A lysine near the end of a helix, with a phenylalanine beside it, marked the site on the target, a dinitrogenase iron-molybdenum cofactor biosynthesis domain-containing protein from Prolixibacter. The binder was a nanobody. All structures and binding effects described here were computed, and none were measured.

Target sequence: MKTIITSKGSELTALFEKRFGRAAYYCIYDENSESISFIPNEQANAHGGAGTNAAGKMLELGIERIVSGDIGPKAKDVLEKFDVEMISLTDTGQTIEQIIRQLKTK

Starting nanobody: QVQLVESGGGLVQAGGSLRLSCAASESLRDIDLLGWFRQAPGPEREFVATIIESVGRTYYRNSVKGRFTISRDNAKNTVYLQMNNMKPEDTAVYYCAAIGPNGRFSDRSGAYWGQGTQVTVSS

Modelled complex:
């Protein structure tokens, strides 16, 4: 399973970012290979459609699950059509590494 | 009930082109998502290209971006996939799909699928 976690930075010590479309980075966690990588969100500062841009990126990357906080209604609609699982977190004090550890214990 | 019928599949040499068509039995006015999926020998059907009317966007899987183009002819109730510069890894059964505003692909009542058309790319 490929999981995206929205991140404020490009390292495991970075803090979780609750904004889906405006996150600076996406952390890609592949559970099968246990690989972890970060990609910048080049559309974070788009004048409109940041959420639907981000949803499109998830489809391009073949993402199956998203861990974020604020996902707009149009982006949510796109992701739901593709059966993308969405986990919403309200606690922004966690690091990417802490969130990955939580995903592993499930 | 909307029925979808794919055509245009076949055998093509690497570097070649094919155009797939997906004809709908009824008007596509109440459909929000139109797209192409494919299933290679292996476990999963993968997203290829889609048009989503509610957001006014087209999306492509990264591996086909720049090579494949999805388009729609509303007058003919038909969706097309133009596949250029084809590669052996594009070999798959290609499925056309349509989803209404509140549907999702896993939902038996909210999604319409064609029977599929085989595309084979020889190296």
């Amino acid at each position: 399973m490929k999981t995206i976690i929205t991140s404020k930075g490009s390292e495991l010590t970075a803090l979780f970012e609750k904004r889906f479309g405006r996150a600076a980075y996406y952390c890609i966690y592949d559970e099968n290979s246990e690989s972890i990588s970060f990609i910048p969100n080049e559309q974070a500062n788009a004048h409109g459609g940041a959420g639907t841009n981000a949803a499109g990126k998830m489809l391009e990357l073949g993402i199956e699950r998203i861990v974020s906080g604020d996902i707009g209604p149009k982006a949510k609609d796109v992701l739901e059509k593709f059966d993308v699982e969405m986990i919403s977190l309200t606690d922004t004090g966690q690091t990417i590494e802490q969130i990955i550890r939580q995903l592993k214990t499930k | 009930q909307v029925q979808l019928v794919e055509s245009g599949g076949g055998l093509v040499q690497a570097g070649g082109s094919l155009r797939l068509s997906c004809a709908a039995s009824e008007s596509l006015r109440d459909i929000d998502l139109l797209g192409w999926f494919r299933q290679a020998p292996g476990p999963e059907r993968e997203f290829v290209a889609t048009i989503i009317e509610s957001v006014g966007r087209t999306y492509y899987r990264n591996s086909v971006k720049g090579r494949f183009t999805i388009s729609r002819d509303n007058a003919k109730n038909t969706v097309y996939l133009q596949m250029n510069n084809m590669k052996p890894e594009d070999t798959a059964v290609y499925y056309c799909a349509a989803i209404g505003p509140n549907g999702r692909f896993s939902d038996r009542s909210g999604a319409y699928w064609g029977q599929g058309t085989q595309v084979t790319v020889s190296s």

Numbering is sequential along each chain and follows no antibody scheme. Initially, CDR1 and CDR3 surrounded that lysine, target K81, while framework F37 and F47 met target F82, and CDR2 reached the helix bearing target T52 and G56. Each variant was made from and compared with the reference, the best design up to that point. All changes were in the binder.

## Variant 1

With R to Y at position 57 and R to M at position 104, predicted binding strength seemed level with the reference. R57 had hydrogen-bonded to target T52 and N53, whereas Y57 bonded to the backbone of T52 and G56 and touched V78. Residue 104 exchanged target K81 for F82 and kept D83. The pose shifted, parting binder F37 and F47 from F82, and new packing elsewhere may have compensated. Neither change was kept.

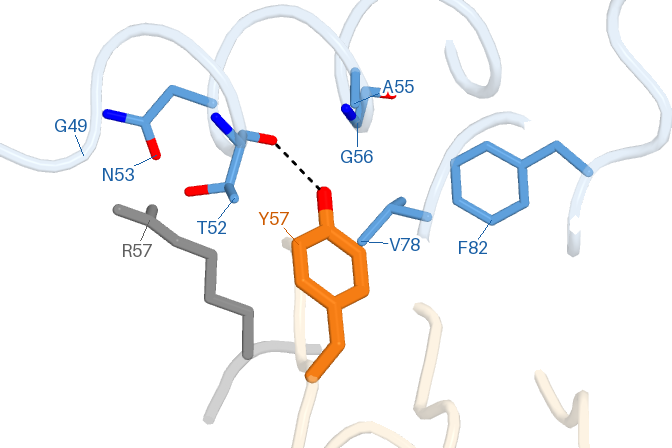
R to Y at position 57, with the old side chain gray, the new one orange, and target residues including T52, N53, G56 and V78 blue. These views use one predicted model apiece and draw its polar contacts as dashes; the description keeps to bonds found in a majority of the models.

## Variant 2

G to W at position 103 neither helped nor hurt modelled binding and was dropped. Like glycine, the tryptophan only grazed target K81, so its large ring apparently found little to cover.

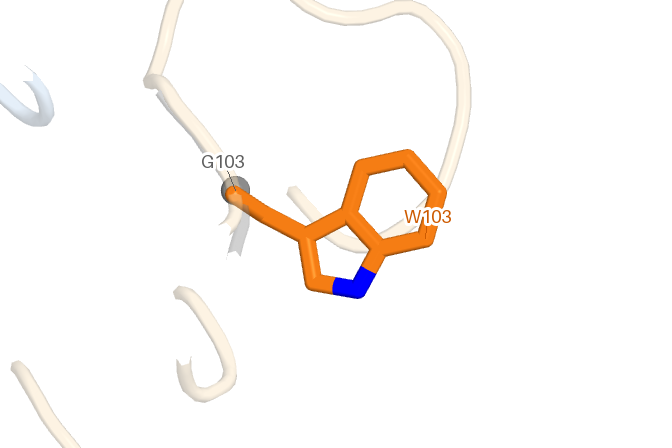
G to W at position 103, with no target residue near enough to draw.

## Variant 3

The predicted outcome of Y to S at position 59 with P to S at position 101 was a large loss of engagement. Y59 had hydrogen-bonded to the backbone of target T52 and lain against G56, and the P101 backbone had bonded to target K81. No reliable pose emerged. Serine may have been too short at 59 or too flexible at 101.

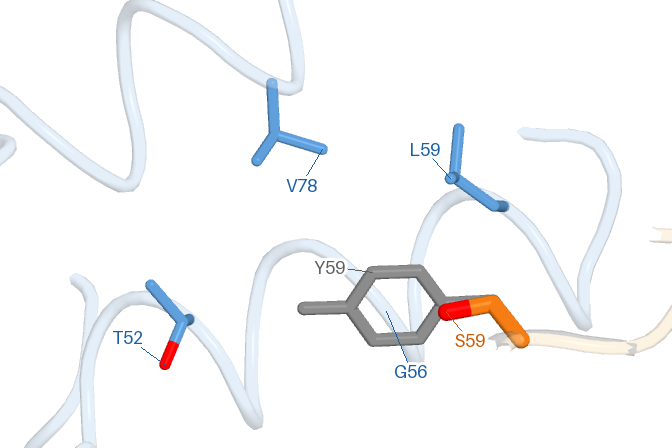
Y to S at position 59, overlaid on the earlier pose, with target T52, G56, L59 and V78.

## Variant 4

Predicted affinity for F to W at position 105 stayed about the same. Tryptophan preserved the main-chain hydrogen bond with target K81 and the packing against F82, but lost the K81 packing and the bond to D83. Binder F47 also left target L59. The larger ring offered no evident advantage and was not adopted.

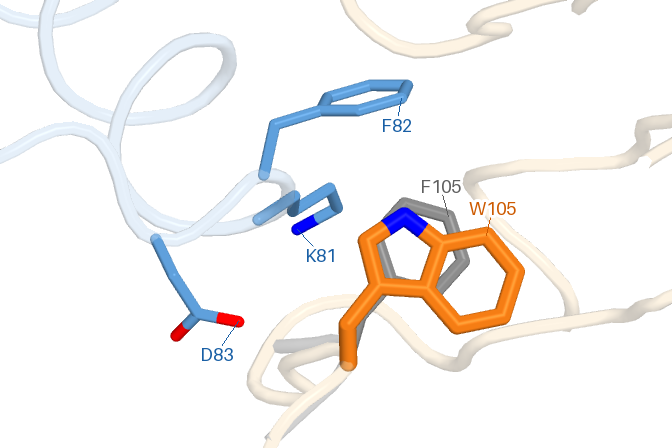
F to W at position 105, with target K81, F82 and D83.

## Variant 5

For F to D at position 105, computed binding strength was lower than for the reference. Phenylalanine had rested on target K81 and F82, and the variant could not be placed with confidence. A short, charged side chain, costly to strip of water, probably suited this nonpolar patch poorly.

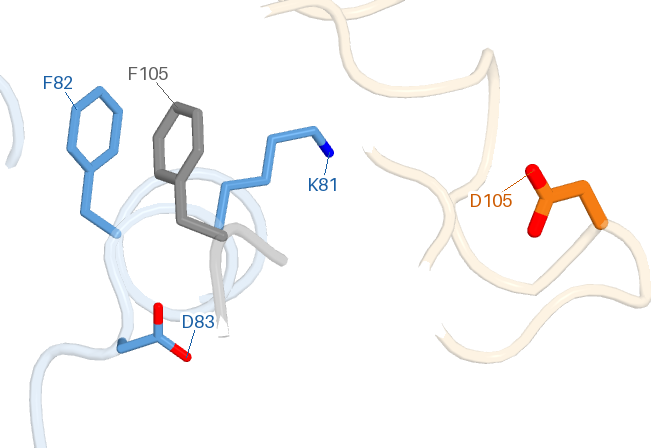
F to D at position 105, overlaid on the earlier pose, with target K81, F82 and D83.

## Variant 6

Binding was modelled for L to E at position 33 with R to D at position 104, which hurt it severely. L33 had contacted target K81 and F82, and R104 had contacted K81 and D83. The new pose was uncertain. Burying a carboxylate against F82, or bringing one near acidic D83, could each have contributed.

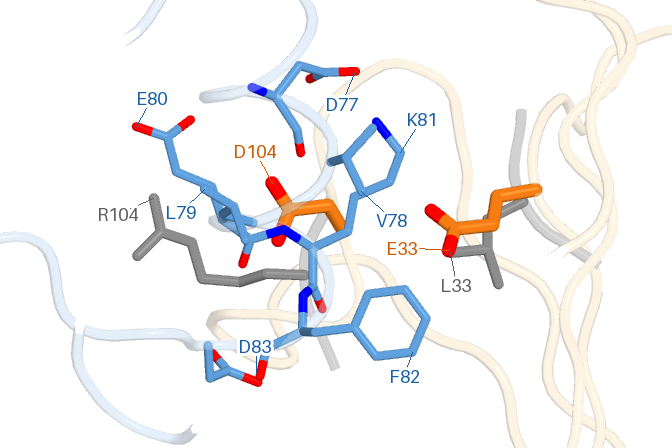
L to E at position 33 and R to D at position 104, overlaid on the earlier pose, with target D77 through D83.

## Variant 7

V to Y at position 55 brought essentially no change in predicted engagement. Valine had touched target T52, and tyrosine additionally reached K74 and V78 and hydrogen-bonded to the K74 backbone. The contacts did not explain the lack of benefit, and valine stayed.

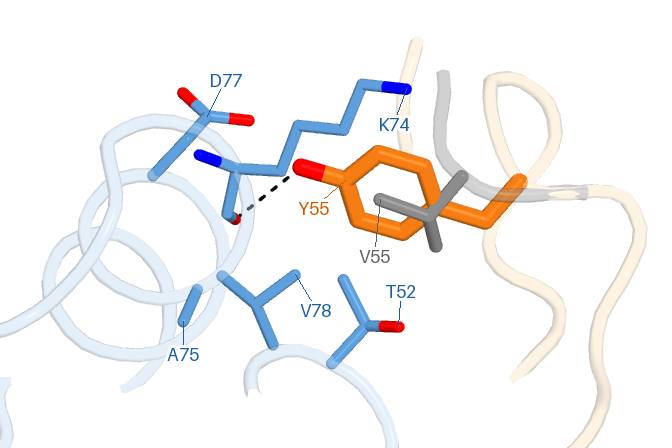
V to Y at position 55, with target residues including T52, K74 and V78.

## Variant 8

With D to Y at position 32 and Y to Q at position 59, predicted affinity went down sharply. No dependable pose was found. The first change removed a salt bridge to target K81, along with an unfavorable approach to D77, and the second removed the ring lying on target G56. Their effects could not be separated.

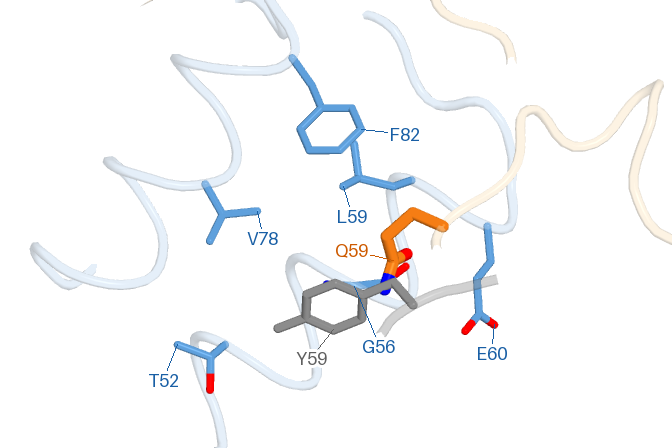
Y to Q at position 59, with target residues including T52, G56, L59 and E60.

## Variant 9

For P to V at position 101, G to T at position 103 and F to Y at position 105, modelled binding seemed weaker than for the reference. P101 and F105 had both bonded to target K81 through their backbones, while G103 only skimmed it. The variant's placement was unresolved. Branched side chains may have distorted CDR3, or the added hydroxyl may have fitted poorly beside target F82.

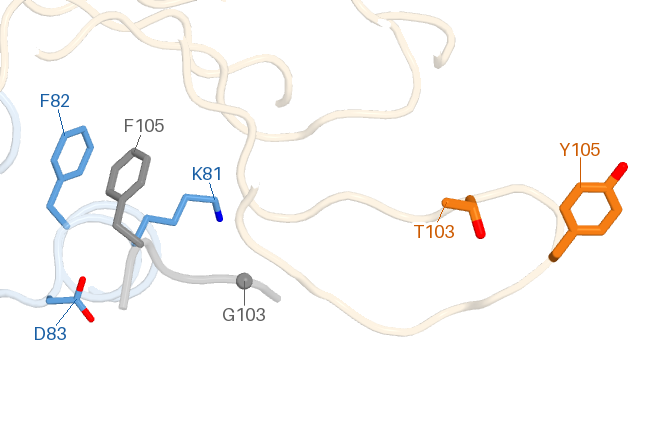
F to Y at position 105 and G to T at position 103, overlaid on the earlier pose, with target K81, F82 and D83.

## Variant 10

Binding was computed for F to L at position 105, which helped it. Leucine retained the main-chain bond with target K81 and the packing against F82, though it gave up the K81 packing and the bond to D83. The contacts alone did not account for the gain, but a compact hydrophobic group may have fitted more easily. This variant became the reference.

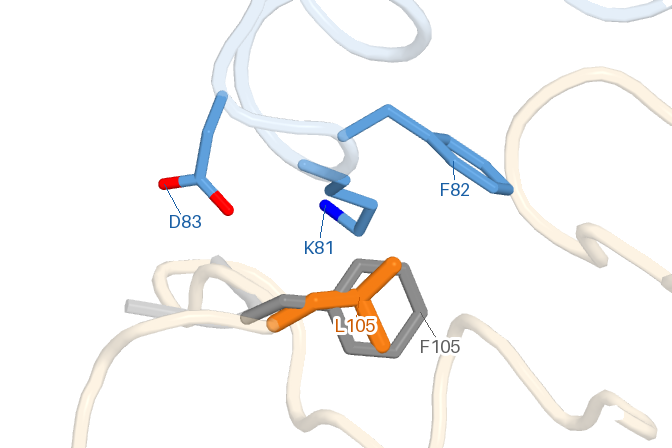
F to L at position 105, with target K81, F82 and D83.

## Variant 11

The expected outcome of L to P at position 105 was a large loss of engagement. Proline touched target K81 but lost the main-chain bond to it and the packing on F82. Binder S106 also lost its backbone bond to target D83, and V55 left target V78. Proline lacks an amide hydrogen and restricts the backbone, which likely disrupted the pairing.

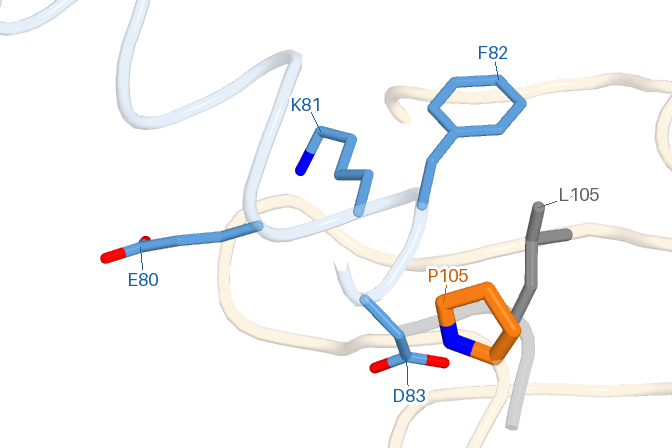
L to P at position 105, with target E80, K81, F82 and D83.

## Variant 12

With I to L at position 99 and G to S at position 103, predicted affinity went up. L99 settled against target K81, which isoleucine had only brushed, while S103 remained as peripheral as glycine. Binder V55 lost contact with target T52. Better cover of the lysine's hydrocarbon stem was a plausible cause, although neither change was tested alone. Both entered the reference.

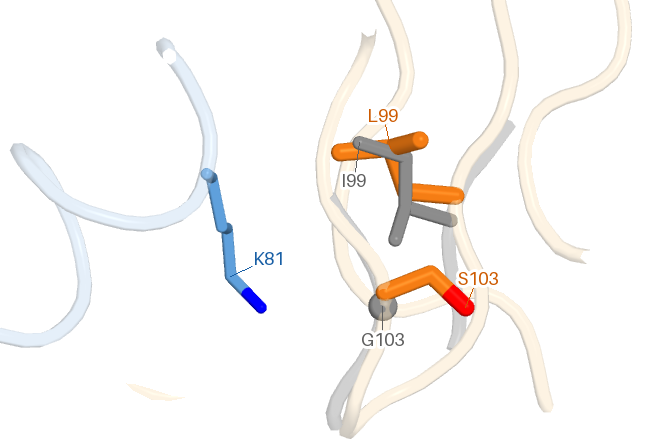
I to L at position 99 and G to S at position 103, with target K81.

## Variant 13

For G to D at position 56, computed binding strength seemed on a par with the reference. Neither residue made lasting contact with the target, consistent with a tolerant position. The reference was unchanged.

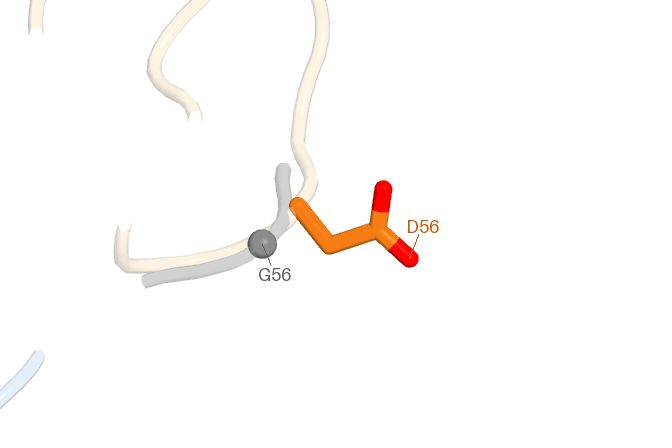
G to D at position 56, with no target residue within drawing range.

## Variant 14

R to Y at position 104 hurt predicted binding. Arginine had lain against target E80 and K81, whereas tyrosine met only K81. Since uncharged methionine had been tolerated in variant 1, albeit alongside another change, losing a long, flexible chain may have mattered more than losing the charge.

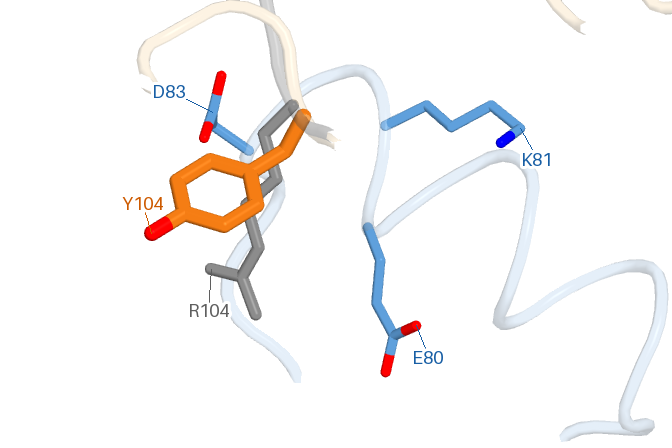
R to Y at position 104, with target E80, K81 and D83.

## Variant 15

The modelled outcome of L to Y at position 33, Y to W at position 59 and P to Y at position 101 was a large loss of engagement. Y33 kept target F82 but lost K81. W59 kept target G56 and gained E60, but left T52, L59 and V78. The backbones of binder G100 and Y101 newly bonded to K81, while binder I52, S54 and V55 lost contacts. The combined bulk may have displaced CDR2.

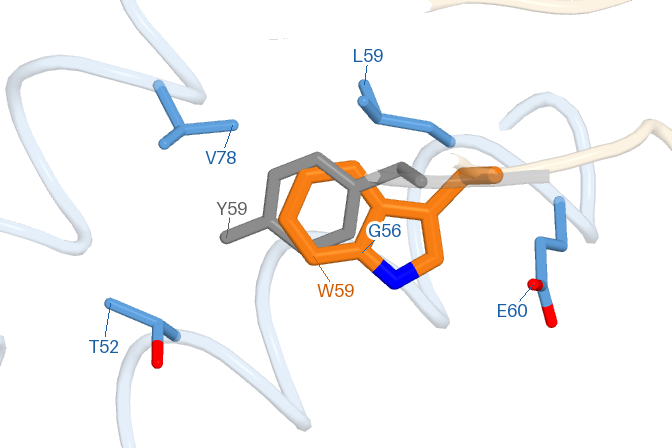
Y to W at position 59, with target T52, G56, L59, E60 and V78.

## Variant 16

With I to M at position 31, G to D at position 56 and Y to W at position 59, predicted affinity rose. Positions 31 and 56 had no persistent target contact before or after. W59 gave up tyrosine's hydrogen bond but kept its packing on target T52, G56, L59 and V78 and extended it to E60.

Elsewhere, binder N62 gained a main-chain bond with target E60, V55 moved from target K74 to T52, S54 and R57 lost hydrogen bonds, and E44 approached the like-charged target E64. The broader ring was a likely contributor, though not isolated, which suggested that variant 15 had suffered from its accompanying changes. All three changes were carried forward.

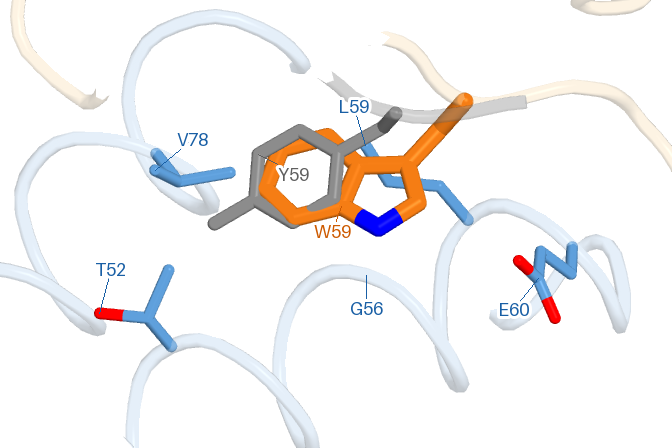
Y to W at position 59, beside target T52, G56, L59, E60 and V78.

## Variant 17

For W to N at position 59, predicted binding strength was far lower than for the reference. Asparagine only grazed target G56 and E60 and no longer reached T52, L59 or V78. Glycine leaves a shallow hollow on a helix, and the one at G56 probably needed a broad ring to cover it.

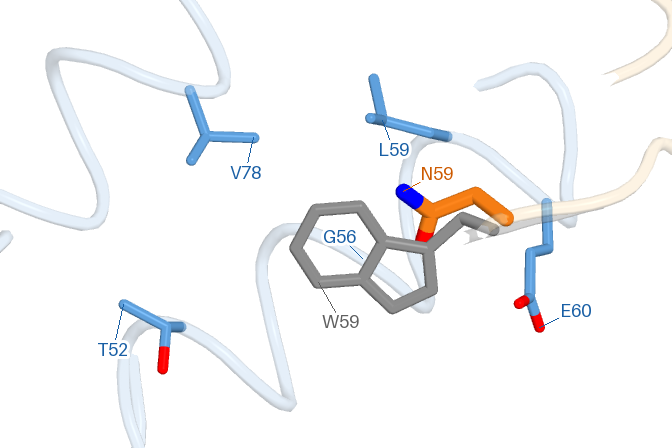
W to N at position 59, with target T52, G56, L59, E60 and V78.

## Final design

Variant 16 was the best overall and was predicted to bind far better than the start, with a confidently modelled interface. It carried M31, D56, W59, L99, S103 and L105.

Final sequence: QVQLVESGGGLVQAGGSLRLSCAASESLRDMDLLGWFRQAPGPEREFVATIIESVDRTWYRNSVKGRFTISRDNAKNTVYLQMNNMKPEDTAVYYCAALGPNSRLSDRSGAYWGQGTQVTVSS

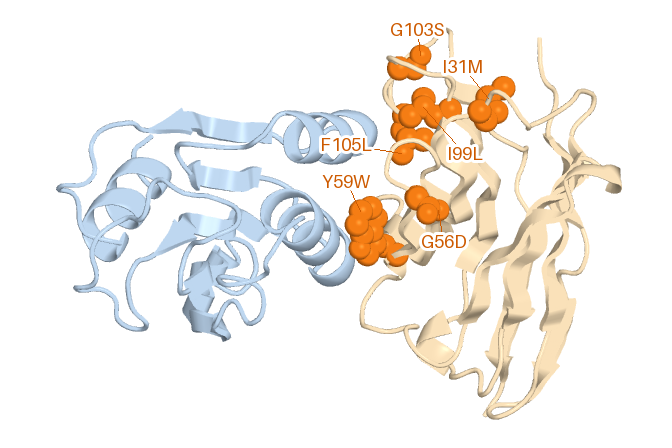
The final complex, with the target pale blue, the binder pale orange and side chains differing from the start as orange spheres.

## Preferences of the target

The predictions favored a binder anchored on two patches. At target K81 and F82, they preferred leucine at binder position 105, with its backbone free to pair with K81. Binder L33 and L99 covered the lysine's stem, D32 met its charge, F37 and F47 lay against F82, and S106 bonded to target D83. On the helix around target G56, they favored a large aromatic residue at binder position 59, ultimately tryptophan, with binder N62 and K65 engaging target E60. These supporting roles were inferred from contacts and not tested singly.

The predictions argued against proline or aspartate at 105, smaller polar residues at 59 and tyrosine at 104. Acidic residues at 33 and 104 together also fared poorly, as did simultaneous enlargement of 33, 59 and 101. Extra aromatic bulk at 55, 103 or 105 brought no predicted gain.